Nanobody variants against a KEOPS Pcc1-like subunit

The target is the Pcc1-like subunit of the KEOPS complex from Methanosarcinales, possibly a single domain of it. Its site combines a strand, the loops nearby and an adjoining helical surface. The binder is a nanobody (VHH) of 124 residues.

Target sequence: MKLSSESVILMDDPEAVYRSILPELESTVTDRSSVDVEVRESSLVMRVSSDDIISMRSTLNTWLRLIQIAHDVCVVGRSAFKGA

Starting binder: EVQLVESGGGLVQPGGSLTLSCAASGFTFSNYAMAWYRQAPGKKRELVAGITPRGRTVYMDSVKGRFTISRDNAKNSVYLQMNSLRAEDTAVYYCATDLGGPGSIITNDPDLLWGQGTLVTVSS

Backbone model:
């Protein structure tokens, strides 16, 4: 059975976040799941395909966490620039 | 207490307009992306529009050009202007945010904070 998921992550600077995660996307290899991330004007779109629900949840949790961390770093950088 | 309260729903004819409002309290509103979702009877809740802290927007394809999301950080409020309404726009509309992720919203996250919703009925 093949499972698929699409997550749209709305954010101010999706290109900066994408550049932060790109090395991880290129270096990560697994037979049980695949991850694709597309940059749009105001969002990232993450698509996950997996053979089972355990692999799906693990993959989603891992990548959403990485995206959140990259986003938080981008937000902190903006605040520091503005003198926050 | 963190709270989102929607208002402005009602009965309108096809082609009509409504403005929905969402008043937010209990968190630093200006740091958070906000979104409107809707749920029609028997269907899944779906993203309608989203807006980032700096005002960047996203819309589902079927509402693009008809609906406009906006925010007023001084009033801790987000709005949805709905024009050219169609029968398929009939739904309960919900205001939402992701308190775990300031500045972003993951649209299929089941842990989003939701308001109670406001009903929009488009009927001739």

Numbering runs sequentially along each chain and follows no antibody scheme. All structures and binding effects here are computed, not measured.

In the starting model, the binder's CDR3 pairs backbone to backbone with the target strand E6 to L10 and reaches the helical residues L64 and H71. CDR2 lies over target L10 and the loop residues M11, D12 and S42. Each mutant is made from the reference, meaning the best design so far, and is compared with it.

Mutant 1. I105N replaces a CDR3 isoleucine whose backbone hydrogen-bonds to that of target L10. The I105N form of the binder is predicted to grip the target far less tightly, and it is dropped. The model cannot place it reliably, so there are no new contacts to read. Asparagine can make the same backbone bond, which suggests that the side chain matters too, perhaps for its nonpolar surface or its preference for an extended conformation.

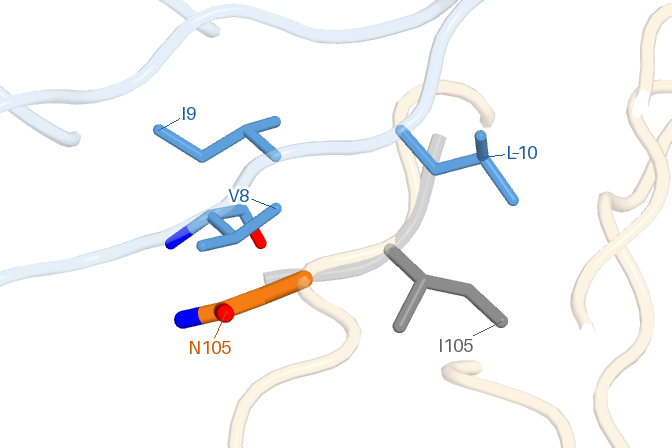
I105N beside target V8, I9 and L10, with the old side chain in gray, the new one in orange and target residues in blue. Each close-up shows one of several predicted models, with close polar atoms joined by dashes; some don't hold up in repeat predictions, and the text doesn't count them.

Mutant 2. G50M and R54D in CDR2 come with S104V in CDR3. G50 grazes target L10, and S104 rests against target H71. R54 makes a backbone hydrogen bond and a salt bridge with target D12, and also lies against the like-charged target R78. Relative to the reference, the set is predicted to strongly disfavor complex formation, and it is not kept. No trustworthy complex emerges. Aspartate may repel D12, or methionine may crowd L10, but the individual effects cannot be separated.

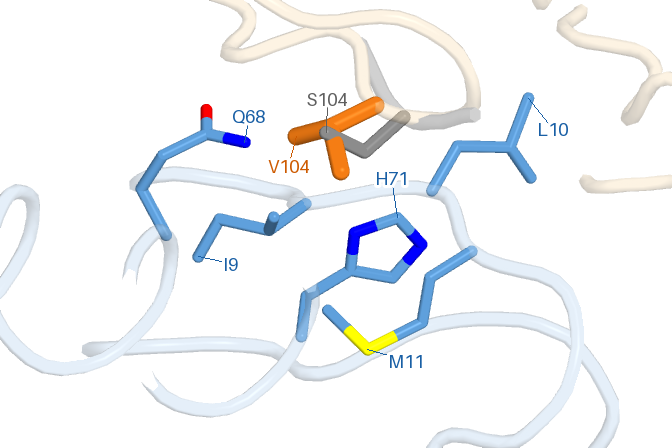
S104V with target I9, L10, M11, Q68 and H71.

Mutant 3. R56H changes a CDR2 arginine that hydrogen-bonds to the backbones of target D12 and E41 and leans on D12 and S42. With R56H, the modelled binder appears to bind about as tightly, so the reference stands. Histidine hydrogen-bonds to D12, while binder T57 loses its backbone bond to S42. Either the new bond compensates or the lost contacts are worth little.

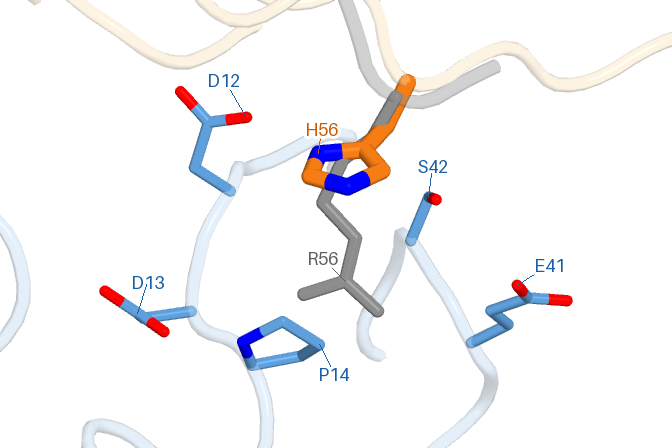
R56H with target D12, D13, P14, E41 and S42.

Mutant 4. G101H adds a side chain to a CDR3 position that only brushes target Q68. The predicted affinity flag reads up, and this mutant becomes the reference. Histidine packs against Q68 and hydrogen-bonds to it. The gain probably comes from engaging helical surface that glycine leaves mostly unused.

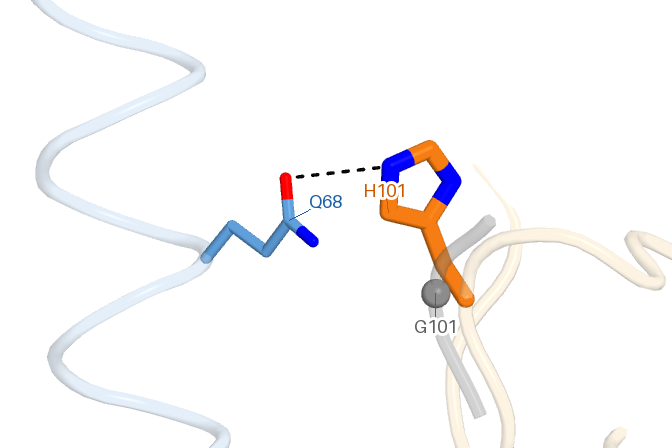
G101H with target Q68.

Mutant 5. A33V in CDR1 joins H101Y and I105L in CDR3. A33 is in marginal contact with target L10, H101 bonds to and packs against target Q68, and I105 pairs with the L10 backbone. Think of the set as a predicted upgrade to binding; all three replacements enter the reference.

Binder V33, L105 and T107 now pack against L10, and L105 keeps the backbone pairing. Y101 gives up the hydrogen bond but lies against both L64 and Q68. The backbones of binder P102 and G103 gain bonds to target Q68 and H71, respectively, while binder T52 loses its packing with L10 and T57 its bond to target S42. Better burial of the two target leucines is a plausible cause, though no single replacement can be credited.

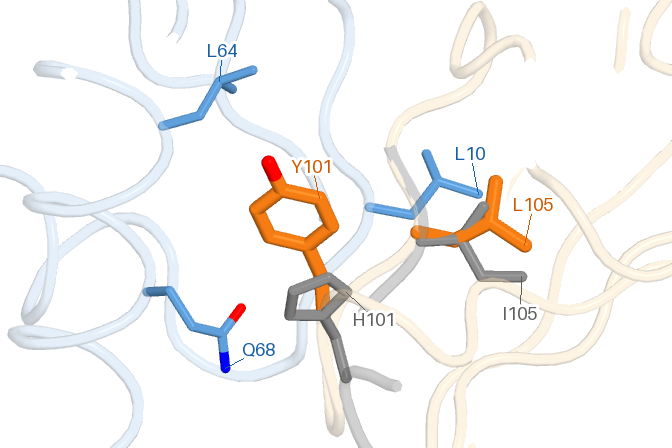
I105L and H101Y with target L10, L64 and Q68.

Mutant 6. P53H and R56H in CDR2 accompany T107G in CDR3. P53 skims target D12, and R56 bonds to the backbones of target D12 and E41. T107 hydrogen-bonds to the backbone of target V8 through both its own backbone and its side chain, and packs against V8 and L10. Once these replacements are made, the predicted interaction is severely undermined, and the reference is retained. The binder has no dependable placement. Since R56H alone is neutral in an earlier background, suspicion falls on the other two. Glycine would remove threonine's side-chain contacts and could loosen the strand, while losing proline could reshape CDR2.

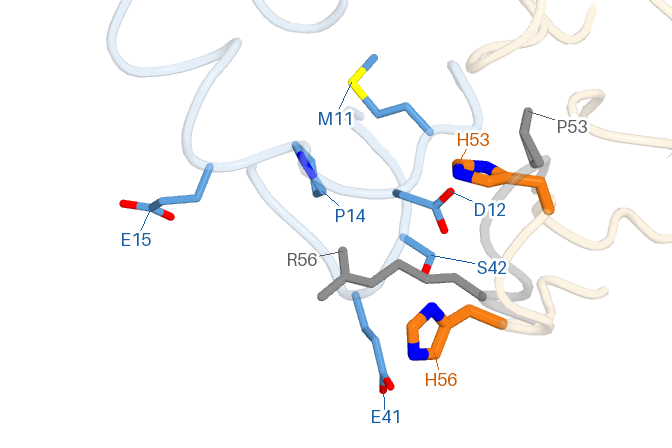
R56H and P53H with target M11, D12, P14, E15, E41 and S42.

Mutant 7. V58S puts a small polar residue in place of a CDR2 valine that sits against target L10. The V58S form is predicted to grip the target about as tightly, and valine stays. Serine makes only glancing contact with target L10 and S42. The valine's packing seems dispensable, perhaps because other binder residues already cover L10.

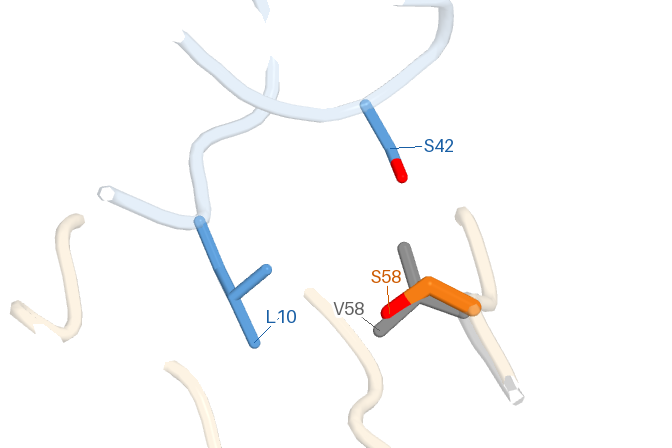
V58S with target L10 and S42.

Mutant 8. N108L replaces a CDR3 asparagine that hydrogen-bonds to the backbone of target E6. Relative to the reference, N108L is computed to disfavor complex formation, so it is discarded. Leucine scarcely reaches E6. Although similar in size, its side chain cannot hydrogen-bond, so this end of the paired strand probably loses a tether with no packing in return.

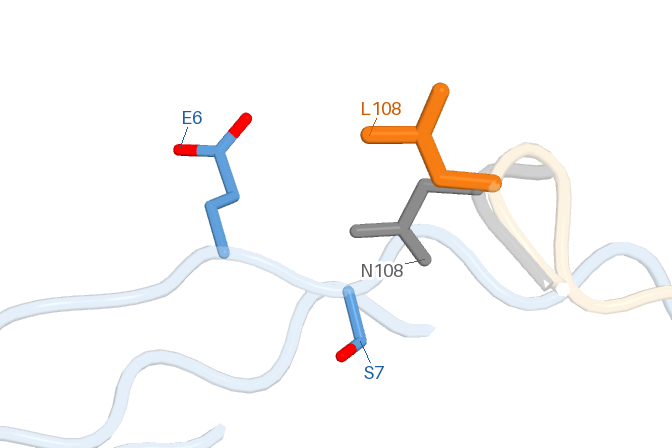
N108L with target E6 and S7.

Mutant 9. S104L enlarges a CDR3 serine that, in the current reference, lightly touches target I9, L10, M11, Q68 and H71. With S104L, the modelled binder appears to bind more tightly, and it becomes the reference. Leucine packs against I9, M11, Q68 and H71. It likely fills a space between the target's strand and helix that serine is too small to occupy.

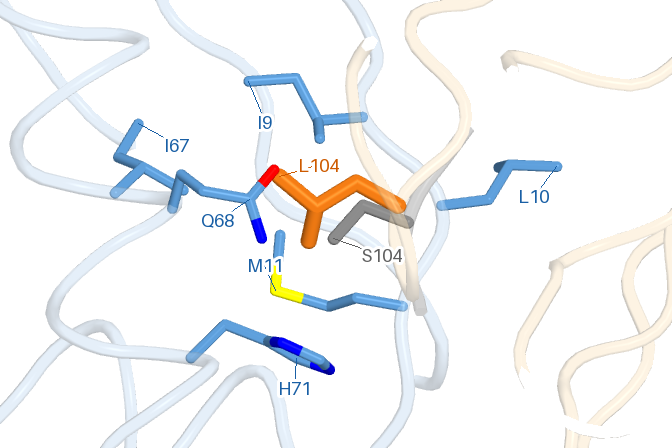
S104L with target I9, L10, M11, I67, Q68 and H71.

Mutant 10. Y101F removes the hydroxyl from the binder tyrosine that rests on target L64. The predicted affinity flag is flat, and tyrosine is kept. Phenylalanine packs against L64 as well, suggesting that the ring supplies the useful contact and the hydroxyl adds little.

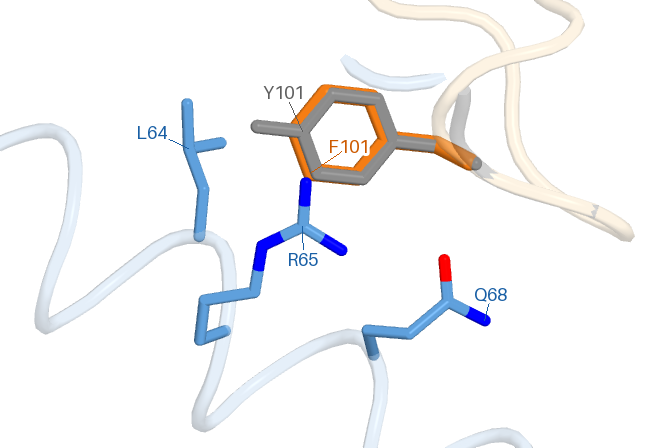
Y101F with target L64, R65 and Q68.

Mutant 11. I106V shortens a CDR3 isoleucine that contacts target I9 and L64. This counts as a neutral replacement for predicted binding, and the reference is unchanged. Valine reaches both residues, and binder N108 gains packing against target S7. The smaller branched, nonpolar side chain appears sufficient here.

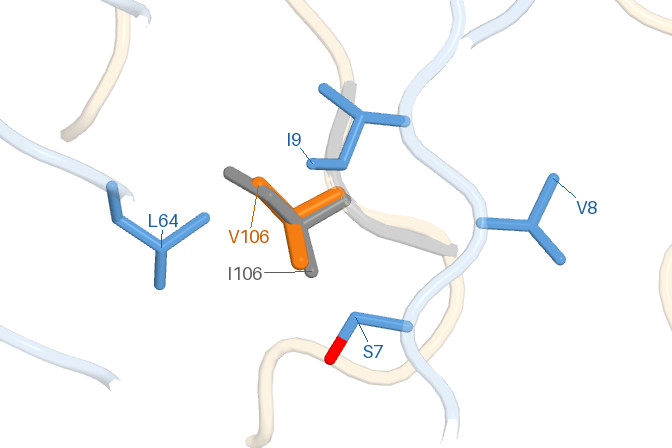
I106V with target S7, V8, I9 and L64.

Mutant 12. Y101Q exchanges the ring lying on target L64 for a flexible amide. Once Y101Q is made, the predicted interaction is weakened, and tyrosine stays. Glutamine packs against target Q68 instead of L64, and binder P102 loses its backbone bond to Q68. Taken with the phenylalanine result, this suggests that a large ring helps by covering L64 and perhaps by positioning the neighboring backbone.

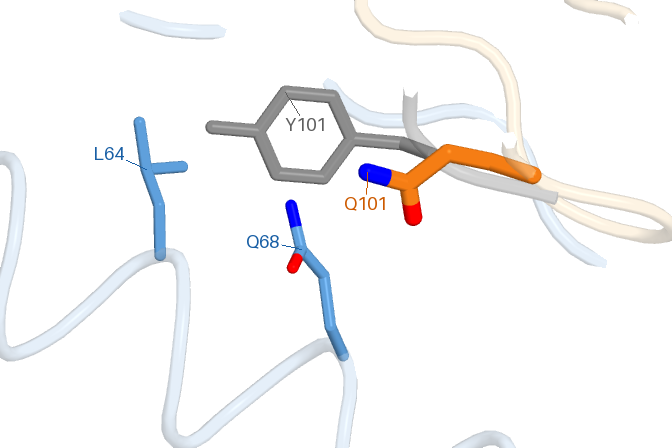
Y101Q with target L64 and Q68.

Mutant 13. R56P replaces the CDR2 arginine, which in this reference only skirts target D12, D13, P14 and S42. The R56P form is expected to hold the target about as tightly, and it is not carried forward. Proline stays in faint contact with D12 and S42. With both histidine and proline tolerated, the position looks peripheral.

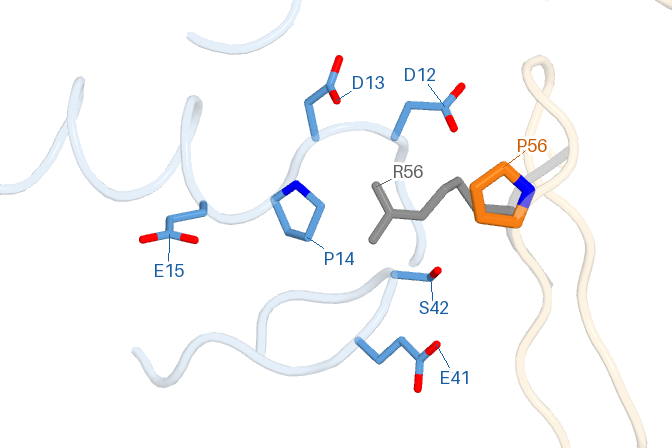
R56P with target D12, D13, P14, E15, E41 and S42.

Mutant 14. G100R puts a long, charged side chain on a CDR3 glycine that grazes target Q68. Relative to the reference, G100R is predicted to disfavor complex formation, so glycine remains. Arginine also just grazes Q68, and the contacts do not explain the loss. The loop may need glycine's small size or backbone freedom.

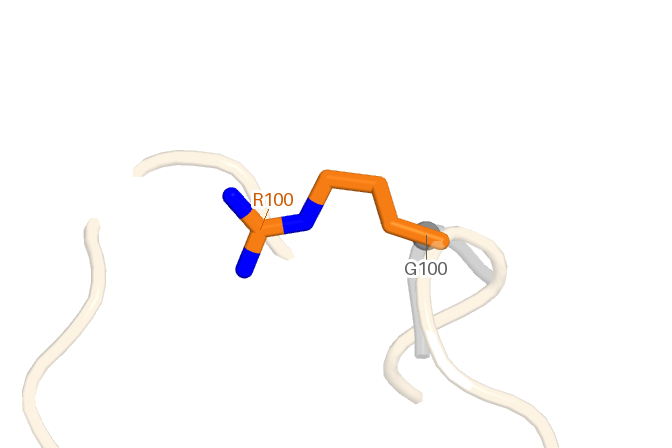
G100R, with no target residue close enough to be drawn.

Mutant 15. R54N and V58A in CDR2 come with N108Q in CDR3. R54 bonds through its backbone to target D12, packs against D12 and R78, and now forms its salt bridge with target D13. V58 contacts target L10, and N108 bonds to the backbone of target E6. With all three, the modelled binder appears to bind about as tightly, and the reference stands.

N54 keeps the backbone bond and packing with D12 and adds another hydrogen bond to it, shedding both the salt bridge and the like-charge approach to R78. A58 hardly touches target L10 or S42, and Q108 bonds to the backbones of target E6 and V8. Gains and losses may cancel, or each replacement may matter little.

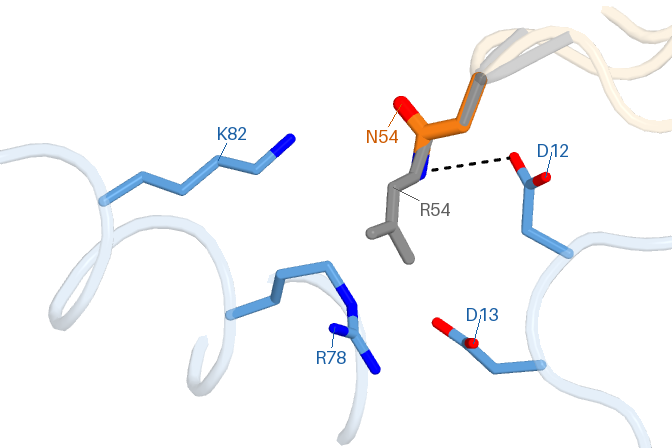
R54N with target D12, D13, R78 and K82.

Mutant 16. P53S and R54S in CDR2 are combined with G103L in CDR3. P53 brushes target D12, R54 engages target D12, D13 and R78, and G103 lightly touches target L10, M11 and H71. Once the set is made, the predicted interaction is greatly weakened, and none of it is kept. Both serines hydrogen-bond to D12, L103 packs against H71, and binder N108 gains packing with target S7. Position 54 loses its backbone bond, packing and salt bridge. Those losses may contribute, as may altered loop shapes without the proline and glycine, but the contacts do not single out a cause.

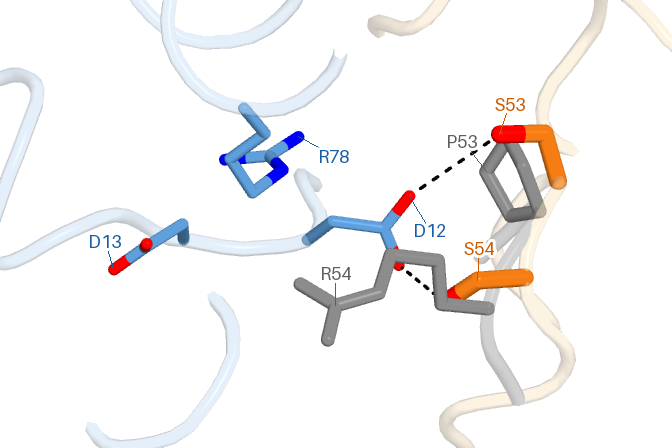
R54S and P53S with target D12, D13 and R78.

The best design overall is mutant 9, which differs from the start by A33V, G101Y, S104L and I105L. It is predicted to bind far better than the starting binder, and its interface is modelled with confidence.

Final binder: EVQLVESGGGLVQPGGSLTLSCAASGFTFSNYVMAWYRQAPGKKRELVAGITPRGRTVYMDSVKGRFTISRDNAKNSVYLQMNSLRAEDTAVYYCATDLGYPGLLITNDPDLLWGQGTLVTVSS

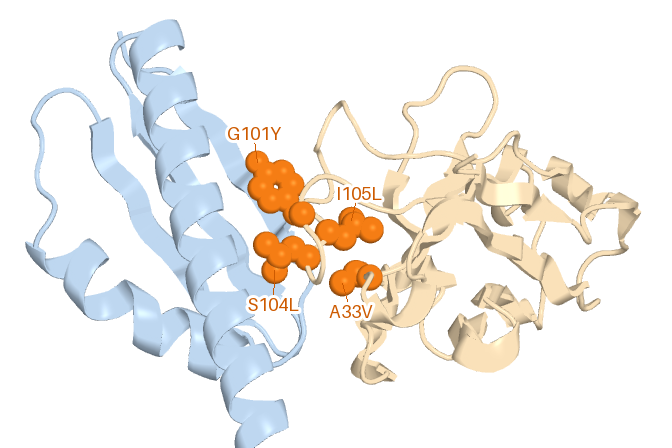
The whole final complex, with the target in pale blue, the binder in pale orange and the side chains that differ from the start as orange spheres.

The predictions favor a binder whose CDR3 pairs with the target strand and surrounds that pairing with nonpolar contacts. Binder L105 and T107 bond to the backbones of target L10 and V8, and they join binder V33 in covering L10. Between strand and helix, leucine is favored at binder position 104, and either isoleucine or valine serves at 106. Position 101 does best with tyrosine or phenylalanine against target L64.

At the edges, the models favor polar contacts: an amide side chain at binder 108 for the backbone of target E6, and hydrogen bonds to target D12, which the best design makes through T52 and the backbone of R54. Binder positions 56 and 58 tolerate the replacements tested singly.

The predictions argue against asparagine at binder 105, glutamine at 101, leucine at 108 and arginine at 100. They also suggest caution in removing the T107 side chain, placing an acid near target D12, or replacing binder G50, P53 or G103, although that evidence comes only from combined replacements.